Target, an SCP domain-containing protein from Rhynchospora: MARSKSSLTFLLFLSSLLAITIAQNSVQDIIKAHNEVRAEVDLPPLRWSKKLARYARAYAKQRVNDCRTVHSGGVFGENLFWGNPGGLFLIDAIYRWAEEKQFYDYNTNKCVAGEKCGHYTQLVWARTQRVGCAKETCHNGDDFMICNYSPAGNIKGQKPY

Starting antibody Fv: VH: QVQLKESGPDLVQPSQTLSLTCTVSGFSLITYVIHWVRQPPGKGLEWVGTLRYMDRTVYNSALKSRLSISRDTSKNQVFLKLSSLETEDTAMYYCTRELYFEDYGYALGYWGQGTSVTVSS VL: DIQMTQTTSSLSASLGDRVTFSCRASQDIRKYLNWYQQKPDGTVKLLIFYASKLESGVPSRFSGSGSGTDYSLTIANLEQEDFATYFCQQSYNLLYTFGSGTKLEIK

Folding the sequences together gives this model.
């Protein structure tokens, strides 16, 4: 039936558009969020790495039972986020990491006492070139989110930029 | 210091579109989440909607079809547009900035003083 | 949508008293429950987040408790400045909802 073929073609087109939009939102938005933060300190943009994303996803799957932000211990730079309750996007984690800028003192290369700033310094690590991220929903409904970076940032004694 | 200030018309007519502005200072709109909350006279607080990162929006289900929240980060402004106004849209309108507490979730930590809007023929 | 119920619309109490406000959620909200104070001039302030955590600058006479669906706010040693309306609000999901509020009247 001509109407059925047109409807199937339309449904397949809509399905493809949705898939492309979802993929663009996850990867393009992750890159845009990082590069907005990096542009504030005049750094070049990061590029997406499928290798880092596969690493991030594999580790996130290991954490779904406890959802704890324990570092993987690998060779890549790494930012972790626990989103509770769930339903957040990876860009929510990235912008929360960026808020740590308020606790970073560039002149001393230290965090404000009692505060964290290492997620921010990884975001603005000048020599880092690539990023890959993943999100998994934990069994309790919270989100575990991870981004890995190469070359790794946050080298002791070095400023990010 | 974090500040939010609402502005807009104090009197509008039914069927028109309400346009409110929240002007912020002391923080970047790029990295923070803004909400609109309203309070009809003699009633409680009602969450209207959220402008999240990268212009993602979440709207109150009852208002969603008439509501648009947007921003201009270069002017430090967040906008509320509510179309097809009804008298029940008469309220004090607040903008507020979300706080995130690691492990403890979200709350509305910084509030504007509010702006009064009357919808009346 | 998650409904937040504050069945008491107003309370009356004397200075120095202990008062408790109740709030119930239509489902388990896992302690993602906040309390706000609205002064008569319309000023709104966060008091409590995550059911029991005090926001910075909030006097220690304020406390919160609860879990699951049932939550409460307590003011010990009531002071004149505590004359206000108190709202609970869930942040369990991104579709925030408030209770209807309980007005505290000081005699």
């Amino acid at each position: 039936m001509a109407r059925s073929k047109s409807s199937l073609t339309f449904l397949l087109f809509l399905s493809s558009l949705l898939a492309i939009t979802i993929a663009q939102n996850s990867v393009q938005d992750i890159i845009k969020a990082h590069n907005e933060v990096r542009a504030e300190v005049d750094l070049p943009p990061l590029r997406w790495s499928k290798k880092l994303a596969r690493y991030a996803r594999a580790y996130a799957k290991q954490r779904v039972n406890d959802c704890r932000t324990v570092h993987s211990g690998g060779v890549f730079g790494e930012n972790l986020f626990w989103g509770n309750p769930g339903g957040l996007f990876l860009i929510d984690a990235i912008y929360r990491w960026a808020e740590e800028k308020q606790f970073y003192d560039y002149n001393t290369n230290k965090c404000v006492a009692g505060e964290k700033c290492g997620h921010y310094t990884q975001l603005v690590w000048a020599r880092t070139q690539r990023v890959g991220c993943a999100k998994e929903t934990c069994h309790n409904g919270d989100d575990f989110m991870i981004c890995n970076y190469s070359p790794a940032g946050n080298i002791k004694g070095q400023k990010p930029y | 210091q974090v500040q939010l200030k609402e502005s807009g018309p104090d009197l509008v007519q039914p069927s028109q579109t309400l346009s409110l502005t929240c002007t912020v200072s002391g923080f970047s709109l790029i990295t923070y989440v803004i909400h609109w909350v309203r309070q009809p006279p003699g009633k409680g607080l009602e969450w209207v909607g959220t402008l999240r990162y990268m212009d993602r929006t979440v709207y109150n289900s009852a208002l969603k079809s008439r509501l648009s929240i947007s921003r201009d980060t270069s002017k430090n402004q967040v906008f509320l547009k509510l179309s097809s106004l009804e008298t029940e849209d008469t309220a004090m309108y607040y903008c507020t900035r979300e706080l995130y507490f690691e492990d403890y979730g979200y709350a509305l930590g910084y509030w504007g003083q509010g702006t009064s809007v009357t919808v009346s023929s | 949508d998650i409904q937040m119920t504050q069945t008491t619309s107003s309370l009356s109490a004397s200075l120095g008293d202990r008062v408790t406000f109740s709030c119930r959620a239509s489902q388990d909200i896992r302690k993602y429950l906040n309390w706000y104070q609205q002064k008569p001039d319309g000023t709104v302030k966060l008091l409590i987040f995550y059911a029991s955590k005090l926001e910075s600058g909030v006097p220690s006479r304020f406390s919160g408790s609860g879990s699951g669906t049932d939550y409460s706010l307590t003011i010990a040693n009531l002071e004149q400045e505590d004359f206000a309306t108190y709202f609970c609000q869930q942040s369990y999901n991104l579709l925030y909802t408030f209770g209807s509020g309980t007005k505290l009247e000081i005699k």

The site is largely helical, with target D92, Y95, R96 and E99 bordered by strand residues F81 and W82 and a loop carrying N84 and P85. The heavy chain initially makes most of the contacts, including salt bridges to target D92 and R96.

Binder residues are marked heavy or light and numbered sequentially along each chain. All structures and outcomes here come from computation, not from measurement.

## Mutant 1: heavy Y53M and Y100Q

Versus the starting design, the mutant with heavy Y53M and Y100Q is probably a far weaker binder. Both tyrosines originally lie against target R96, with heavy Y53 also touching target D92 and Y95, and heavy Y100 touching target F81. The mutant cannot be placed reliably, and neither mutation can be blamed alone.

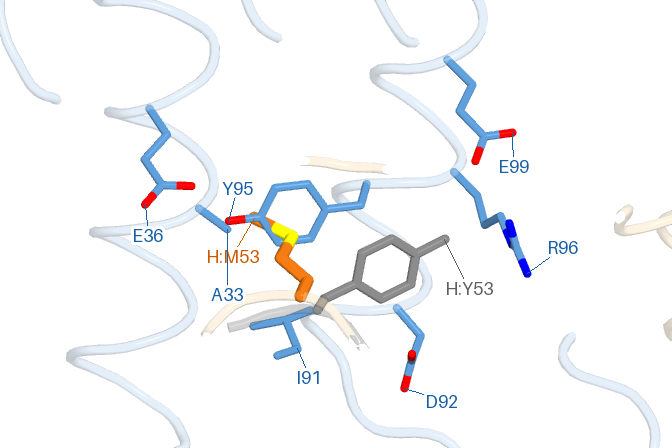
Heavy Y53M overlaid on the earlier pose near target D92, Y95 and R96, with the old side chain gray, the new one orange and the target residues blue. These views use one predicted model apiece and draw its polar contacts as dashes; the text goes by what most predictions agree on, which may be fewer bonds.

## Mutant 2: heavy Y32F

In comparison to the starting design, the binder carrying heavy Y32F shows a predicted gain in affinity and becomes the current lead. The ring keeps its contact with target E99 and adds Q102. Removing the hydroxyl may let it settle more closely against these side chains.

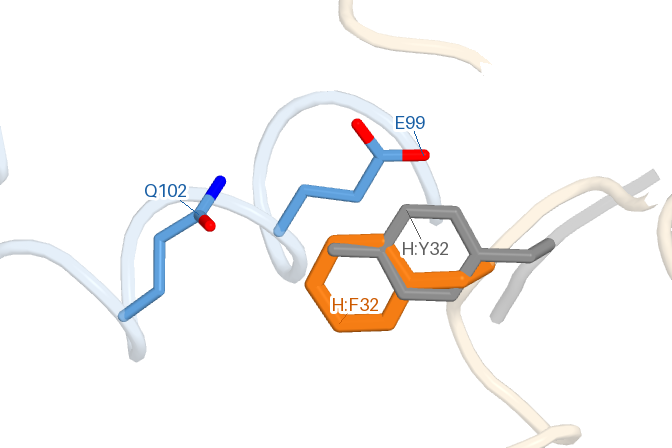
Heavy Y32F beside target E99 and Q102.

## Mutant 3: heavy V33N

Heavy V33N, when compared with the current lead, produces much looser predicted binding. The valine only grazes target R96 and E99, and the asparagine grazes R96 alone. Neighboring heavy F32 loses target Q102, suggesting that the polar replacement disturbs the loop, although the contacts hardly explain so large a loss.

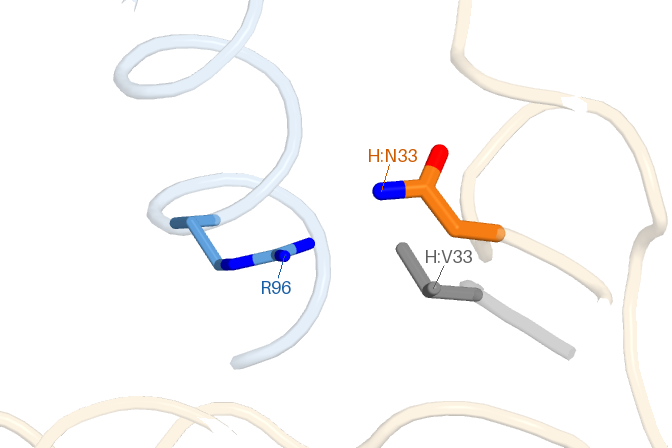
Heavy V33N beside target R96.

## Mutant 4: heavy F32L and D103R, light Y32F

Versus the current lead, the mutant with heavy F32L, heavy D103R and light Y32F is predicted to be the stronger binder, and all three are carried forward. Heavy R103 rests on target W82, which the aspartate only brushes, and its backbone hydrogen-bonds to target N84. Light F32 keeps target N84 and adds P85, while heavy Y100 gains a hydrogen bond to target N84. Heavy L32 gives up target E99 and Q102. The gains around the target loop plausibly outweigh that loss, but the individual effects are unresolved.

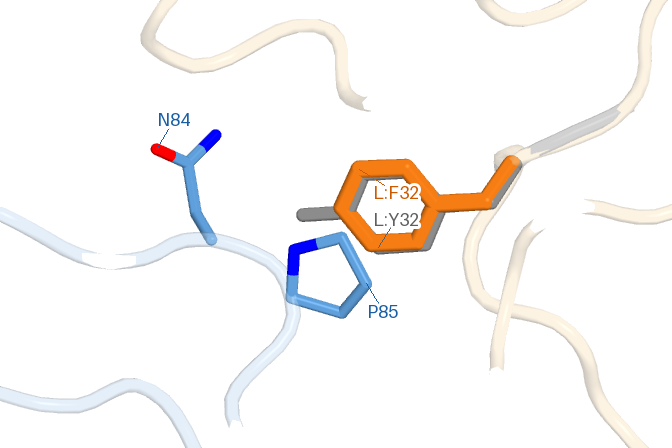
Light Y32F near target N84 and P85, with the old binder overlaid on the new pose.

## Mutant 5: heavy R56P and Y100K

In comparison to the current lead, the binder carrying heavy R56P and Y100K shows a large loss of predicted affinity. In the lead, heavy R56 touches target F89 and I91, while heavy Y100 sits against target F81, N84 and R96 and hydrogen-bonds to N84 and the W82 backbone. No dependable pose emerges for the mutant. Lysine may be repelled by target R96, and proline may distort its own loop.

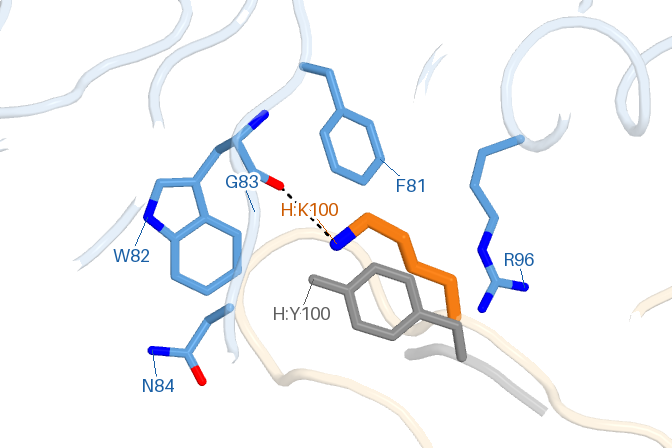
Heavy Y100K near target F81, W82, N84 and R96.

## Mutant 6: heavy E98R and R103W, light R30G

Combining heavy E98R, heavy R103W and light R30G produces much looser modelled binding than the current lead. Heavy R98 pairs with target E99, but puts a like charge beside target R96 where the glutamate forms a salt bridge. Heavy W103 keeps target W82 without the hydrogen bond to N84, and light G30 loses the arginine's bonds to target N140 and D142. Disrupted charge pairing is a likely contributor.

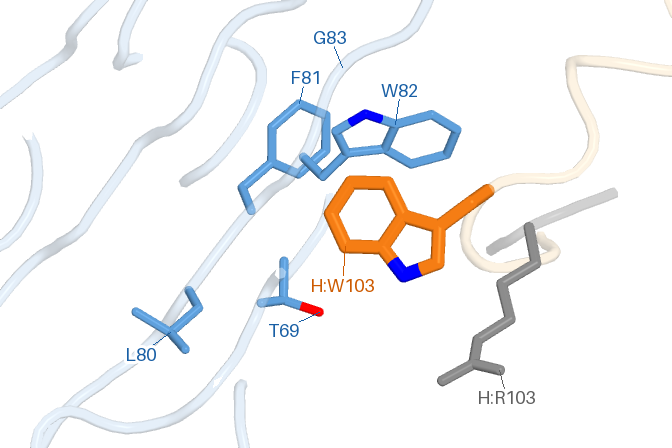
Heavy R103W near target T69, F81 and W82, with the old binder overlaid on the new pose.

## Mutant 7: heavy I30E and Y100N

Versus the current lead, the mutant with heavy I30E and Y100N is expected to bind far more weakly. Heavy E30 trades the isoleucine's contact with target Y95 for a salt bridge to target K101, close to the like-charged target E40. Heavy N100 holds none of the tyrosine's contacts, perhaps because it is too short. The pose shifts, and heavy R52 switches from target D92 to E99.

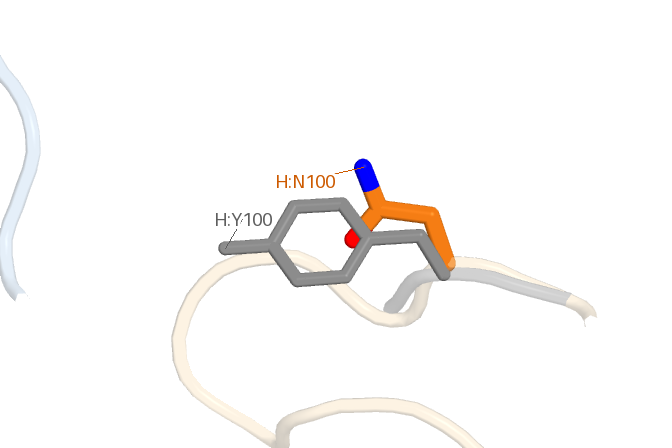
Heavy Y100N, with the old binder overlaid on the new pose and no target residue near enough to draw.

## Mutant 8: heavy V33E, light R30Y

In comparison to the current lead, the binder carrying heavy V33E and light R30Y shows a steep drop in computed affinity. Heavy V33 has only a glancing contact with target R96, whereas light R30 bonds to target D142 and the N140 backbone. Tyrosine cannot replace that salt bridge, but the mutant's placement is too uncertain to establish a cause.

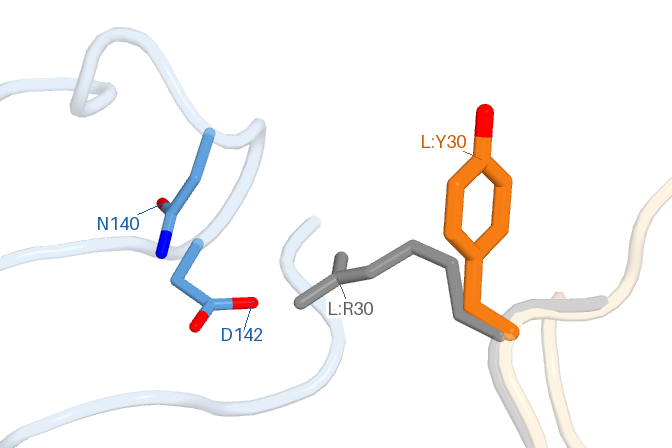
Light R30Y overlaid on the earlier pose near target N140 and D142.

## Mutant 9: heavy T31I and L32F

Heavy T31I with L32F, when compared with the current lead, produces tighter predicted binding, and both are retained. Where threonine only skims target E99, heavy I31 lies against target Y95, A98 and K101. Heavy F32 recovers target E99 and Q102. Hydrogen bonds appear from heavy S28 to target E40 and from heavy R97 to target Q102, although some to target N84 disappear. The larger nonpolar side chains appear to cover the helix better.

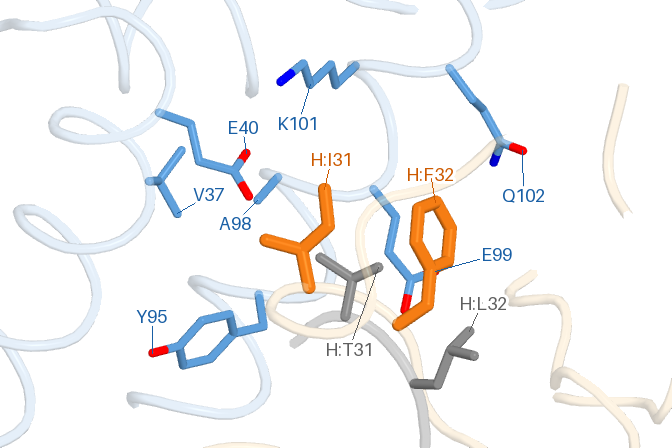
Heavy T31I and L32F near target Y95, A98, E99, K101 and Q102.

## Mutant 10: heavy Y53P, light Y92F

Versus the current lead, the mutant with heavy Y53P and light Y92F is modelled as the stronger binder and replaces it. Heavy P53 keeps only target Y95, giving up the tyrosine's contacts with target D92, R96 and E99. Light F92 turns a marginal contact with target N84 into close packing and a backbone hydrogen bond. That gain, or a loop stiffened by proline, may compensate, but the two mutations are not tested separately.

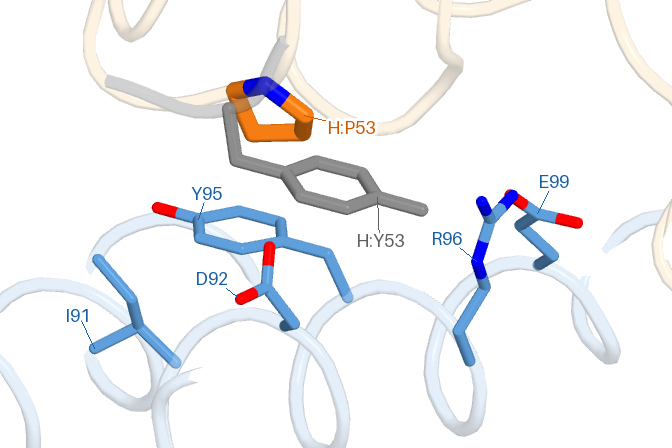
Heavy Y53P near target D92, Y95, R96 and E99.

## Mutant 11: heavy I31T, F32Y and P53Y

In comparison to the current lead, the binder carrying heavy I31T, F32Y and P53Y shows a large predicted loss of affinity. All three restore starting residues. Heavy Y53 regains hydrogen bonds to target R96 and E99, but heavy T31 exchanges target A98 and E99 for Y95, and heavy Y32 loses target Q102. Heavy S28 and I30 also release target E40 and E36. The recovered bonds seem insufficient to offset a poorer fit of the first heavy-chain loop.

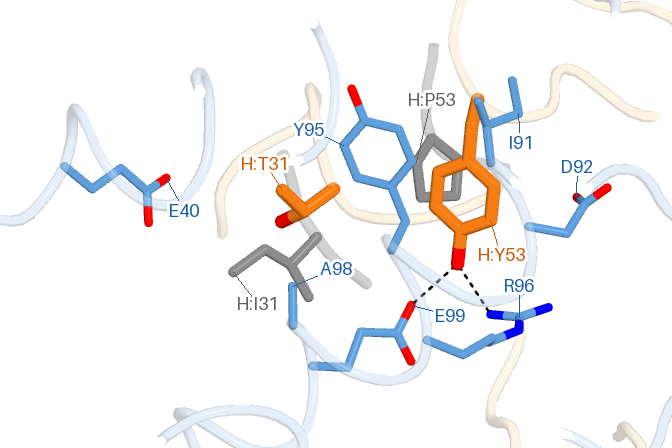
Heavy P53Y and I31T near target D92, Y95, R96, A98 and E99.

## Mutant 12: heavy M54R and E98D, light F32W

Together, heavy M54R, heavy E98D and light F32W produce far looser computed binding than the current lead. In the lead, heavy M54 nestles among target D29, K32, I91 and Y95, heavy E98 pairs with target R96, and light F32 touches target N84. The mutant has no well-defined pose. Arginine may suit the methionine's partly nonpolar niche poorly, though either other mutation could contribute.

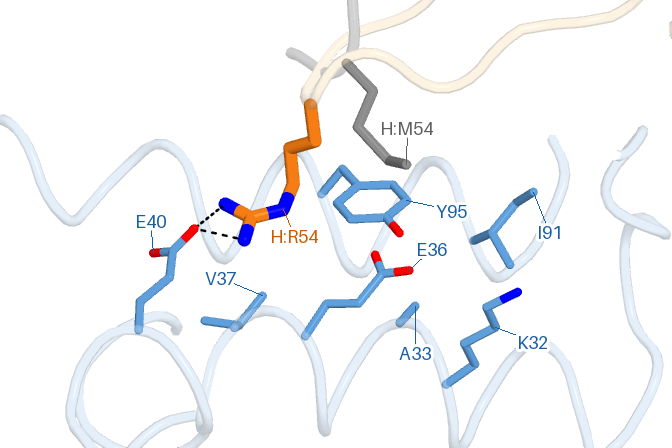
Heavy M54R near target K32, E36, I91 and Y95.

## Mutant 13: heavy F32L and E98D

Versus the current lead, the mutant with heavy F32L and E98D is predicted to be the weaker binder. Heavy L32 loses target Q102 and scarcely reaches target E99. Heavy D98 preserves the salt bridge to target R96 but sits near the like charge of target E99. Either reduced packing or repulsion could account for the decline.

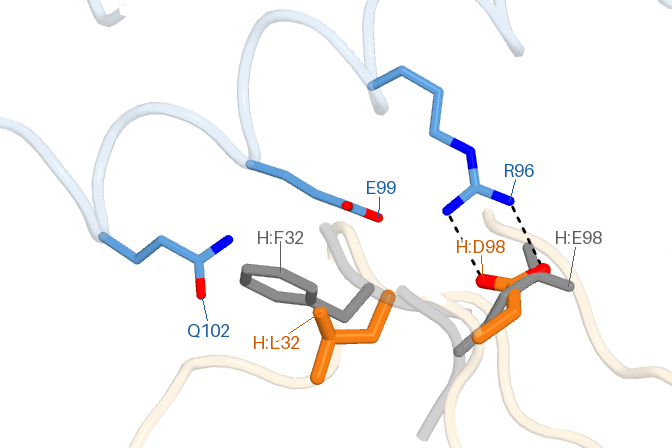
Heavy F32L and E98D near target R96, E99 and Q102.

## Mutant 14: heavy R56Y and Y100V, light L94V

In comparison to the current lead, the binder carrying heavy R56Y, heavy Y100V and light L94V shows much lower predicted affinity. Heavy Y56 keeps target I91 and hydrogen-bonds to target D29, but forfeits the salt bridge to target D92. Heavy V100 retains target R96 without F81, and light V94 loses target P85. Both valines may be too small to span the interface.

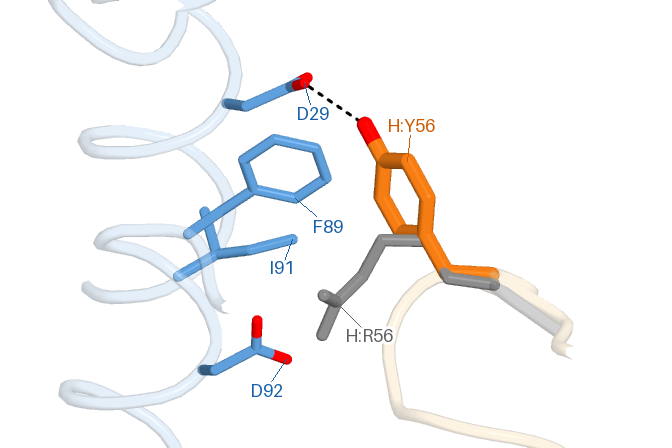
Heavy R56Y near target D29, F89, I91 and D92.

## Final design and target preferences

Mutant 10 is the best design overall, with a confidently modelled interface and much stronger predicted binding than the start. It carries heavy T31I, Y32F, Y53P and D103R, with light Y32F and Y92F.

Final sequence: VH: QVQLKESGPDLVQPSQTLSLTCTVSGFSLIIFVIHWVRQPPGKGLEWVGTLRPMDRTVYNSALKSRLSISRDTSKNQVFLKLSSLETEDTAMYYCTRELYFERYGYALGYWGQGTSVTVSS VL: DIQMTQTTSSLSASLGDRVTFSCRASQDIRKFLNWYQQKPDGTVKLLIFYASKLESGVPSRFSGSGSGTDYSLTIANLEQEDFATYFCQQSFNLLYTFGSGTKLEIK

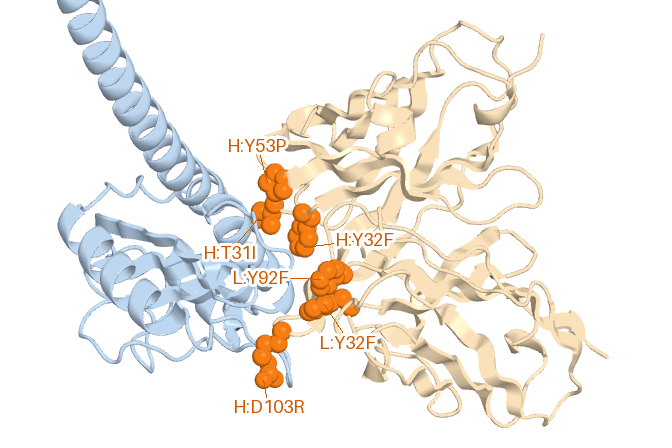
The final complex, with the target pale blue, the binder pale orange and side chains that differ from the start as orange spheres.

The predictions favor nonpolar side chains against the target helices: heavy I31 on target A98 and E99, heavy F32 on target E99 and Q102, and heavy P53 and M54 around target Y95. Along the adjoining strand and loop, they favor aromatic heavy Y100 against target F81 and R96, the long heavy R103 on target W82, and nonpolar light F32, F92 and L94 around target N84 and P85. Complementary charges complete the interface, pairing heavy R52 and R56 with target D92, heavy E98 with target R96, and light R30 with target D142. Of the retained mutations, only heavy Y32F is shown to help by itself.

The predictions disfavor polar replacements for heavy V33, despite its slight contact with the target. They also disfavor combinations that replace heavy Y100, M54 or E98, remove the arginine at heavy 56 or light 30, or bring like charges near target E40, R96 or E99.